# Reading substitutions in a minibinder against ribosomal protein bL9

The target is bL9, a protein of the large ribosomal subunit, here from an unclassified gammaproteobacterium.

Target sequence: MDIILLEKIENLGNIGDKVSVKSGFARNYLIPKGKATVANEQNLLDFEHQRVGLEEKAAKLLKIAEDRASIIKDTTLIIKANIGAEGKLFGSVGTPDIIEFCNSIDFKVTKSEIRMPNGPIKTAGEHQIDFYFHADVSISVKVIIEASNDPQSVDFNPLDISDSDSSSEDIDEN

The binder is a helical minibinder of 78 residues.

Starting design: GPEEEERIFREFMEALEKKDFDEVYDLIFEYFGDEDEKELEKLLGALLLVEQAEDEEEMKEFKKEFRQEVMELLRERQ

Predicted complex (target, then binder):
């Protein structure tokens, strides 16, 4: 199915591009969400009338995404987790943990903006994740998983005590 | 339940192995059509990478990402 993009779509094309996609993608998502229109003569003419306005909005969104990326790009995320034998975590570090860290440094990010190419992190040490702020703006950021089960830690939470706003929590659900 | 999650996951993987991307899109909207737009965008973006992969190594990498996104959404529904 041939469509005209009304915004930049990651891995597909730019504003005004005529692209061919699977019908289910266009009819269930791109067209209803206003991200594309069917590629016919009338719709091409309509697009040309609004092209400059769409391009100006796209440039503003790109600039916002670039500014967000520049804030976080040199940050190393340090996440403390309970580490068992051989550096394996008792659970995993996923997108909620990344969001929690970012919130602690006043950097708002959503689940859909986080990409974990190897899935949830299950081992201690150095890892990489990706932030996707815009179709043209993605960055890799380092994540270091450190032990929080230091016996001398003042704020340690052993496996048998609460680590939430509840009074007791034995094991978190995965 | 976990048995249903495994069945749905197998449906996705079988369609993906056959490179029947029309079926993969149909499965996405059948099982995840009511998801938040940002979550759906993330899943659809991962599928576009698989569809557009240029070689076997790239295809394997993108399939891994797509599988992970499907699993993540299935767990959240449980």
């Amino acid at each position: 199915m041939d469509i005209i993009l009304l915004e930049k779509i990651e891995n597909l094309g730019n504003i005004g591009d005529k692209v061919s996609v699977k019908s289910g993608f266009a009819r269930n998502y791109l067209i209803p969400k206003g991200k594309a229109t069917v590629a016919n003569e009338q719709n091409l003419l309509d697009f040309e009338h609004q092209r400059v306005g769409l391009e100006e909005k796209a440039a503003k969104l790109l600039k916002i995404a670039e500014d967000r990326a520049s804030i976080i790009k040199d940050t190393t995320l340090i996440i403390k987790a309970n580490i068992g034998a051989e550096g394996k975590l008792f659970g995993s570090v996923g997108t909620p943990d990344i969001i929690e860290f970012c919130n602690s440094i006043d950097f708002k990010v959503t689940k859909s903006e986080i990409r974990m190419p190897n899935g949830p992190i299950k081992t201690a040490g150095e890892h990489q994740i990706d932030f996707y702020f815009h179709a043209d703006v993605s960055i890799s950021v380092k994540v270091i998983i450190e032990a929080s089960n230091d016996p001398q830690s003042v704020d340690f939470n052993p496996l048998d005590i609460s680590d939430s706003d509840s009074s007791s929590e034995d094991i978190d659900e995965n | 339940g976990p048995e249903e999650e495994e069945r749905i996951f197998r449906e996705f993987m079988e369609a993906l192995e056959k490179k029947d991307f029309d079926e993969v899109y149909d499965l996405i909207f059948e099982y995840f059509g009511d998801e938040d737009e940002k979550e759906l965008e993330k899943l659809l973006g991962a599928l576009l990478l698989v569809e557009q992969a240029e070689d076997e190594e790239e295809m394997k990498e993108f399939k891994k990402e797509f599988r992970q996104e499907v699993m993540e959404l299935l767990r959240e529904r449980q």

The site runs from a target helix bearing Phe25, Asn28 and Tyr29 to the loop at Asn11 and a polar stretch from Lys111 to Arg115. The binder meets it mainly through helices 2 and 3. All structures and outcomes here are predictions, with no affinity measurements behind them. Each variant is made from the best design so far, called the parent, and compared with it.

## 1. Glutamate 61 to tyrosine

The binder's Glu61, in helix 4, has no stable contact with the target. In the tyrosine variant, the predicted interaction is preserved. The ring finds no partner either, and the parent stays.

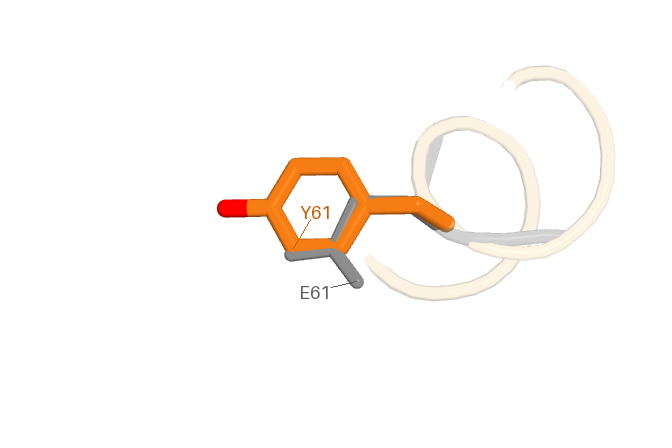
Glutamate 61 to tyrosine, with the old side chain gray and the new one orange; target residues, blue in these close-ups, are too distant to appear. Only one of the repeated predictions is pictured each time, with dashes for its possible hydrogen bonds; the text goes by what most predictions agree on, which may be fewer bonds.

## 2. Lysine 64 to glutamate

Lys64, further along the binder's helix 4, also lacks a lasting contact. In this binder, reversing its charge does not appreciably alter predicted binding. Glu64 likewise engages nothing, which probably explains the indifference. The parent is unchanged.

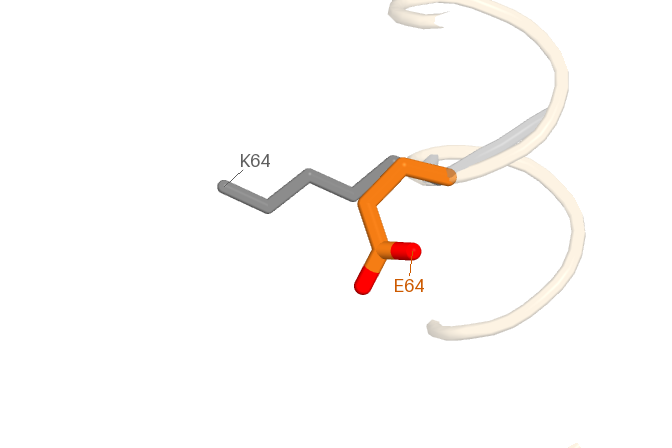
Lysine 64 to glutamate, with no target residue near enough to draw.

## 3. Leucine 49 to isoleucine

Leu49, in binder helix 3, rests against the target's Asn11. The model says isoleucine leaves the interface intact. It reaches the same residue, so this contact seems tolerant of a shift in branching. Leucine stays.

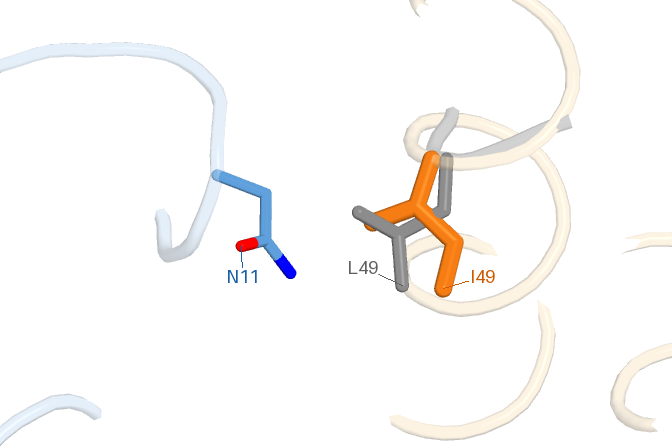
Leucine 49 to isoleucine, beside target Asn11.

## 4. Glutamate 37 to tyrosine and lysine 42 to glutamine

In binder helix 3, Glu37 forms a salt bridge with target Lys35, and Lys42 lies against target Arg115. The paired substitution is predicted to be unfavorable for binding and is dropped. The variant cannot be placed reliably on the target. Losing the salt bridge may matter, but either substitution could be responsible.

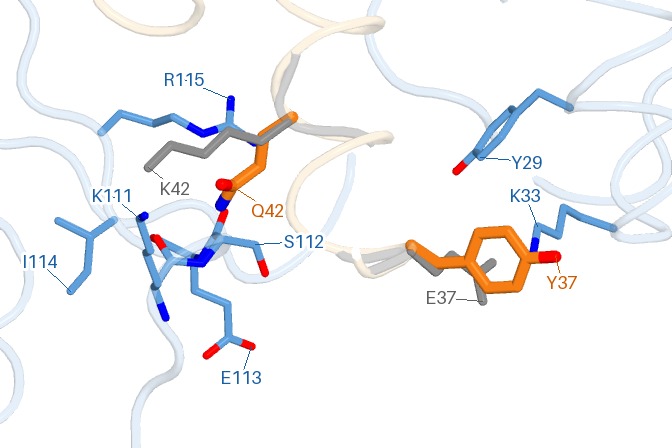
Glutamate 37 to tyrosine and lysine 42 to glutamine, laid onto the parent's pose, with target Tyr29, Lys33 and Lys111 through Arg115.

## 5. Glutamate 61 to phenylalanine

The binder's unengaged Glu61 now receives a purely hydrophobic ring. In this variant, the modelled interaction is preserved. Like tyrosine, phenylalanine makes no persistent contact, suggesting that the position lies outside the working interface. The parent stays.

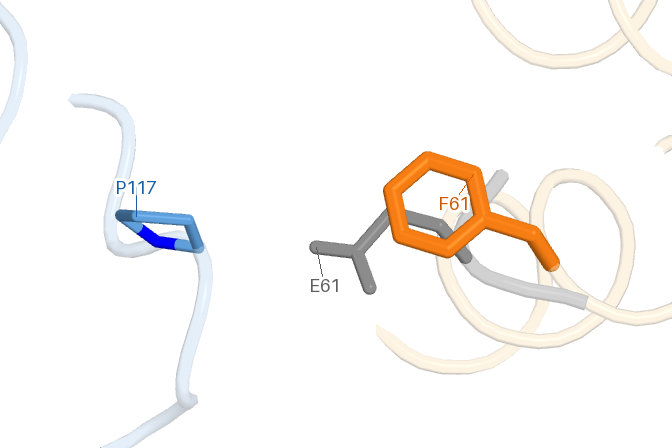
Glutamate 61 to phenylalanine, with target Pro117.

## 6. Phenylalanine 29 to tryptophan

Phe29, in binder helix 2, sits against the target's Asn28 and Tyr29. In this binder, tryptophan reduces predicted binding. No dependable pose emerges, so the cause is uncertain, but the larger indole may not fit where the phenyl ring does. Phenylalanine is kept.

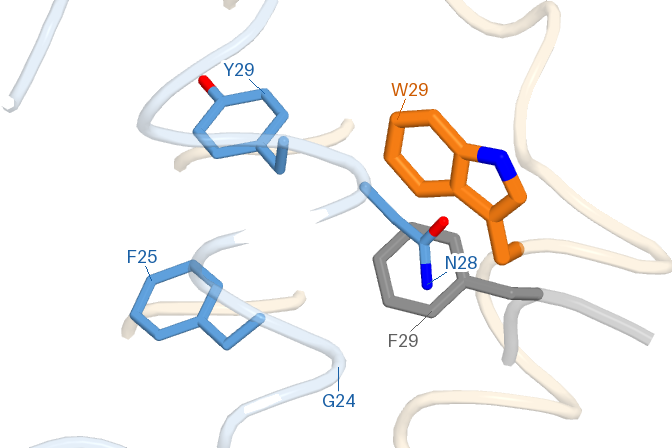
Phenylalanine 29 to tryptophan, with target Gly24, Phe25, Asn28 and Tyr29.

## 7. Lysine 42 to glutamate

The binder's Lys42, which touches target Arg115, is now changed alone. The model says glutamate weakens the interface, and lysine stays. An acid beside arginine might look attractive, yet the variant's placement is uncertain. Both variants lacking this lysine fare worse, so its long chain or positive charge may be needed, though the contacts do not show why.

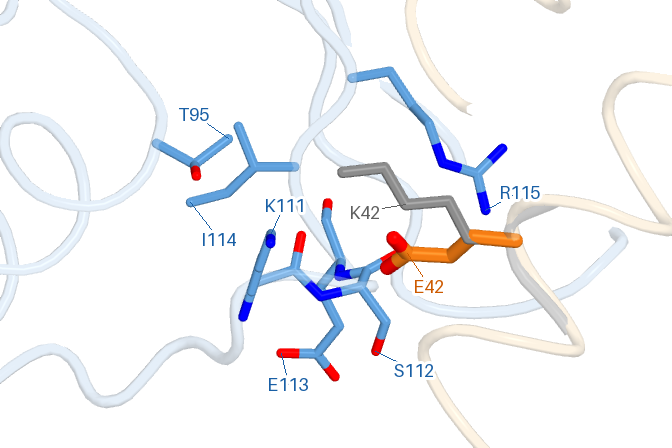
Lysine 42 to glutamate, laid onto the parent's pose, with target Thr95 and Lys111 through Arg115.

## 8. Glutamate 39 to asparagine

Glu39, early in binder helix 3, only grazes target Lys111 and Ser112. Asparagine is predicted to be favorable for binding, and this variant becomes the parent. Asn39 merely brushes Ser112, so its contacts do not explain the gain. A shorter, neutral side chain may simply settle more easily at this edge.

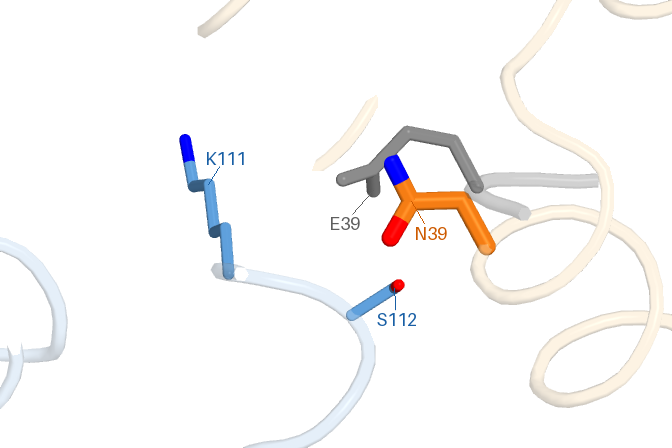
Glutamate 39 to asparagine, with target Lys111 and Ser112.

## 9. Leucine 48 to tyrosine

In the new parent, Leu48 of helix 3 lies against target Leu12 and Phe25. In the tyrosine variant, the predicted interaction is strengthened, and the substitution is carried forward.

Tyr48 keeps Leu12, leaves Phe25, and reaches the target's Asn11, Val19 and Val21. The broad ring probably covers this largely hydrophobic patch better than leucine does. Other contacts shift too: binder Glu37 and Glu41 now lean on target Tyr29, and binder Glu51 on target Lys22. Binder Gln52 gives up its hydrogen bond to the backbone of target Asn11.

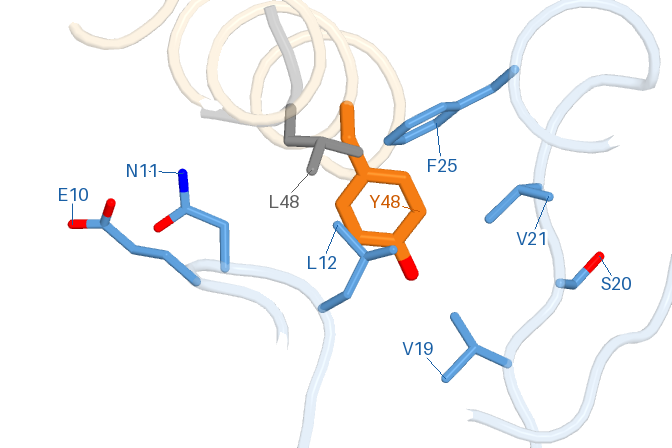
Leucine 48 to tyrosine, with target Asn11, Leu12, Val19, Val21 and Phe25.

## 10. Lysine 38 to leucine

Lys38, near the start of binder helix 3, now touches target Tyr132 and forms a salt bridge with target Glu113. In this binder, leucine makes little difference to predicted binding. It only skims those residues, so the salt bridge appears dispensable, perhaps because water competes for such charges. The parent keeps lysine.

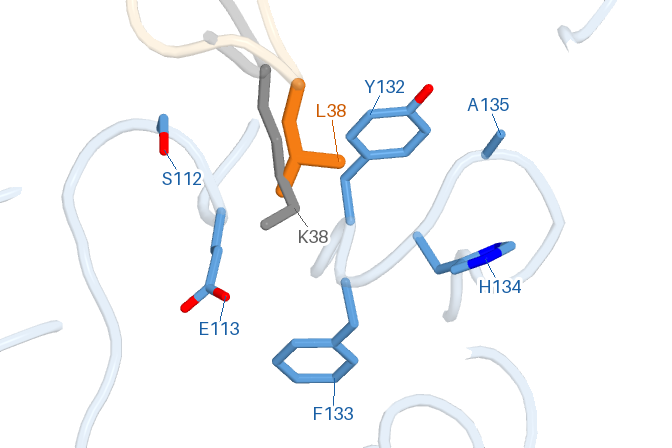
Lysine 38 to leucine, with target Ser112, Glu113, Tyr132 and Phe133.

## 11. Arginine 67 to histidine

Arg67, in binder helix 4, has no consistent partner on the target. The model says histidine leaves the interface intact. It gains no partner either, so there is probably little at stake here. Arginine stays.

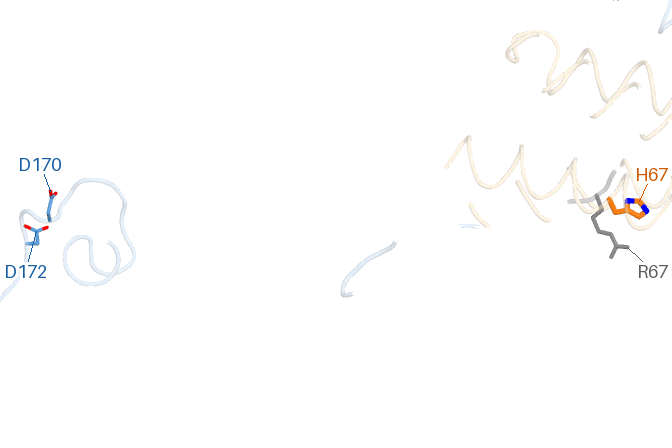
Arginine 67 to histidine, with target Asp170 and Asp172.

## 12. Phenylalanine 29 to leucine

The binder's Phe29 still sits against target Asn28 and Tyr29. Leucine is predicted to be strongly unfavorable for binding and is discarded. The variant has no reliable pose. Since the larger tryptophan also loses ground, hydrophobicity alone seems insufficient: the site probably favors a flat ring of phenylalanine's size.

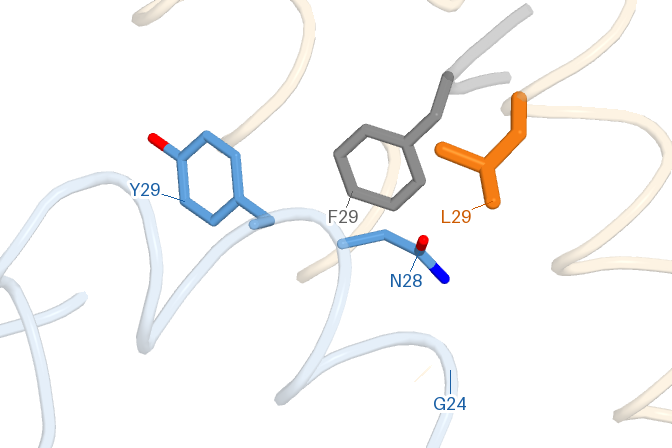
Phenylalanine 29 to leucine, with target Gly24, Asn28 and Tyr29.

## 13. Glycine 45 to serine and glutamate 72 to tyrosine

Gly45, in binder helix 3, hydrogen-bonds through its backbone to target Asn11. Glu72, in helix 4, has no stable contact. In the double variant, the predicted interaction is strengthened, and both substitutions enter the parent.

Ser45 keeps the backbone bond and also nestles against Asn11. Tyr72 hydrogen-bonds to the backbone of target Ile114 and Met116 and lies against Arg115 and Met116. Elsewhere, binder Lys38 reaches target Phe133, and salt bridges join binder Lys42 to target Glu10 and binder Glu69 to target Arg115. Drawing helix 4 further into the interface is a plausible source of the gain, but this variant cannot divide the credit.

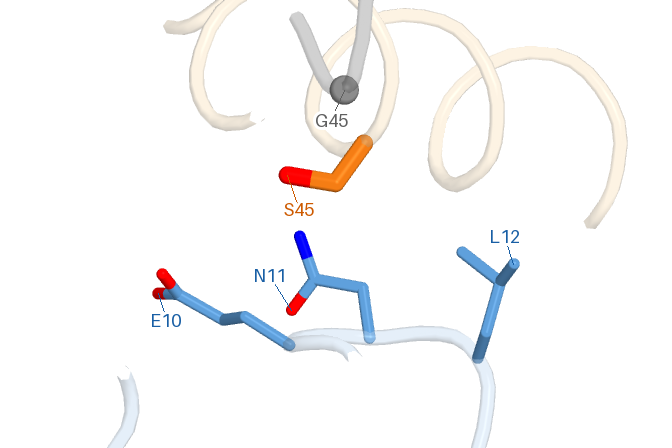
Glycine 45 to serine, with target Glu10, Asn11 and Leu12.

## 14. Aspartate 36 to alanine and tyrosine 72 to asparagine

Asp36, in the binder loop before helix 3, touches and hydrogen-bonds to target Ser112. Binder Tyr72 engages the target from Ile114 to Met116. In this binder, the paired substitution reduces predicted binding, so the parent stays. Neither new residue holds a contact, and binder Lys38 loses target Glu113 and Phe133. Both side chains may be too short, and alanine has no hydrogen-bonding side chain, but their effects cannot be separated.

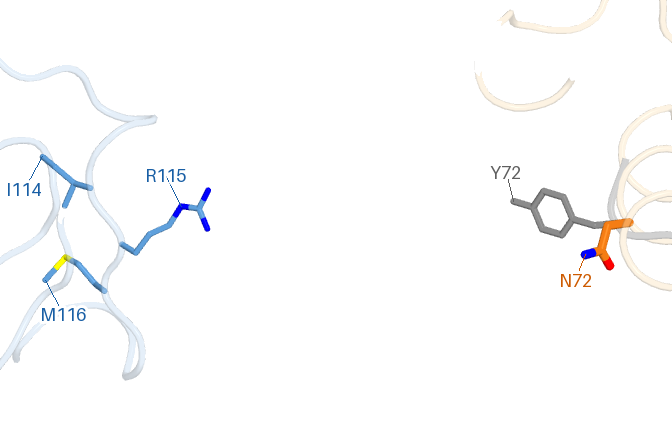
Tyrosine 72 to asparagine, with target Ile114, Arg115 and Met116.

## 15. Tyrosine 72 to serine

Binder Tyr72, bonded to the target backbone and resting on Arg115 and Met116, is now changed alone. The model says serine weakens the interface, and tyrosine is kept. Ser72 makes no lasting contact, and binder Lys42 loses target Glu10 and Arg115. A hydroxyl alone seems inadequate. The ring probably supplies both reach and packing surface, which asparagine also lacks.

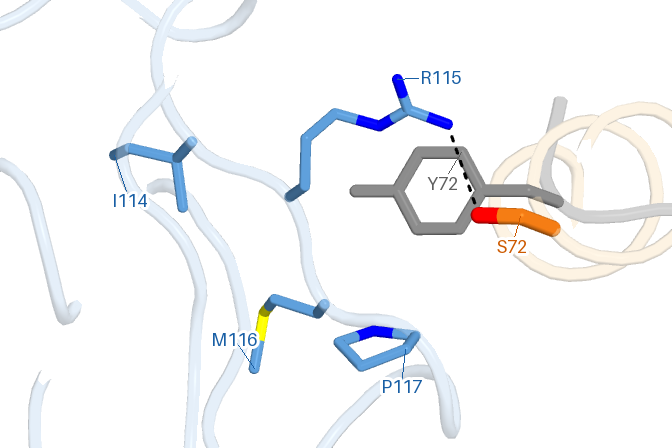
Tyrosine 72 to serine, with target Ile114 through Pro117.

## 16. Lysine 38 to proline

In this parent, Lys38 touches target Ser112, Glu113, Tyr132 and Phe133, with a salt bridge to Glu113. Proline is predicted to be neutral for binding. It keeps only Ser112, while binder Glu37 trades target Tyr29 and Lys35 for a salt bridge with Lys33. Proline is often tolerated in a helix's first turn, and, as with leucine, lysine's contacts appear expendable. The parent is unchanged.

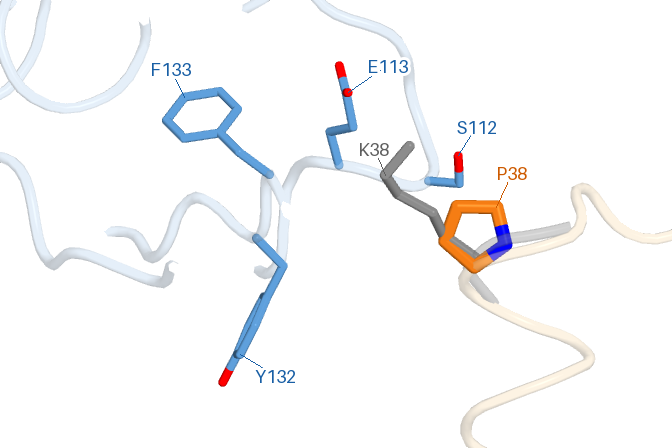
Lysine 38 to proline, with target Ser112, Glu113, Tyr132 and Phe133.

## 17. Leucine 44 to isoleucine

Leu44, in binder helix 3, fits against target Phe25 and Tyr29. In the isoleucine variant, the predicted interaction is greatly weakened, so leucine stays. Ile44 touches the same rings, but binder Glu41 loses its hydrogen bond to target Tyr29. That hardly explains so large a drop. Branching next to the backbone may disturb the helix or a snug fit, even though position 49 tolerates the same substitution.

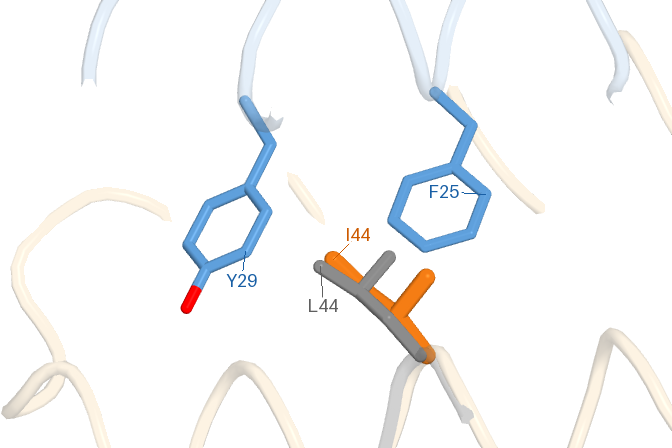
Leucine 44 to isoleucine, with target Phe25 and Tyr29.

## The resulting design

The best design is variant 13, carrying glutamate 39 to asparagine, glycine 45 to serine, leucine 48 to tyrosine and glutamate 72 to tyrosine. It is predicted to bind far better than the starting design, with a confidently modelled interface.

Final design: GPEEEERIFREFMEALEKKDFDEVYDLIFEYFGDEDEKNLEKLLSALYLVEQAEDEEEMKEFKKEFRQEVMYLLRERQ

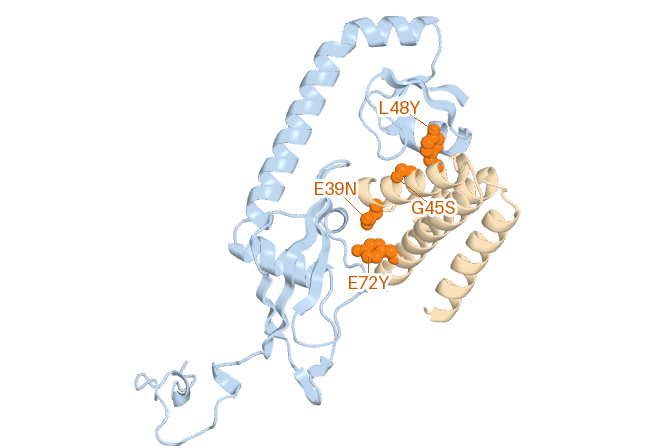
The final complex, with the target pale blue, the binder pale orange and the side chains that differ from the start as orange spheres.

## What this target wants from a binder

The predictions favor closely matched shapes around the target's Phe25, Asn28 and Tyr29: phenylalanine at binder position 29 and leucine at 44. They also favor tyrosine at 48, covering target Leu12, Val19 and Val21, and tyrosine at 72, reaching the target backbone at Ile114 and Met116.

Among the binder's polar positions, they favor lysine at 42, near target Glu10 and Arg115, and asparagine over glutamate at 39. In the final model, Asn39 hydrogen-bonds to target Arg115. Binder Asp36, Glu37 and Ser45 make plausible polar contacts, but none is tested alone.

The predictions argue against tryptophan or leucine at binder position 29, glutamate at 42, isoleucine at 44 and short side chains at 72. The substitutions tried at 38, 49, 61, 64 and 67 make little predicted difference.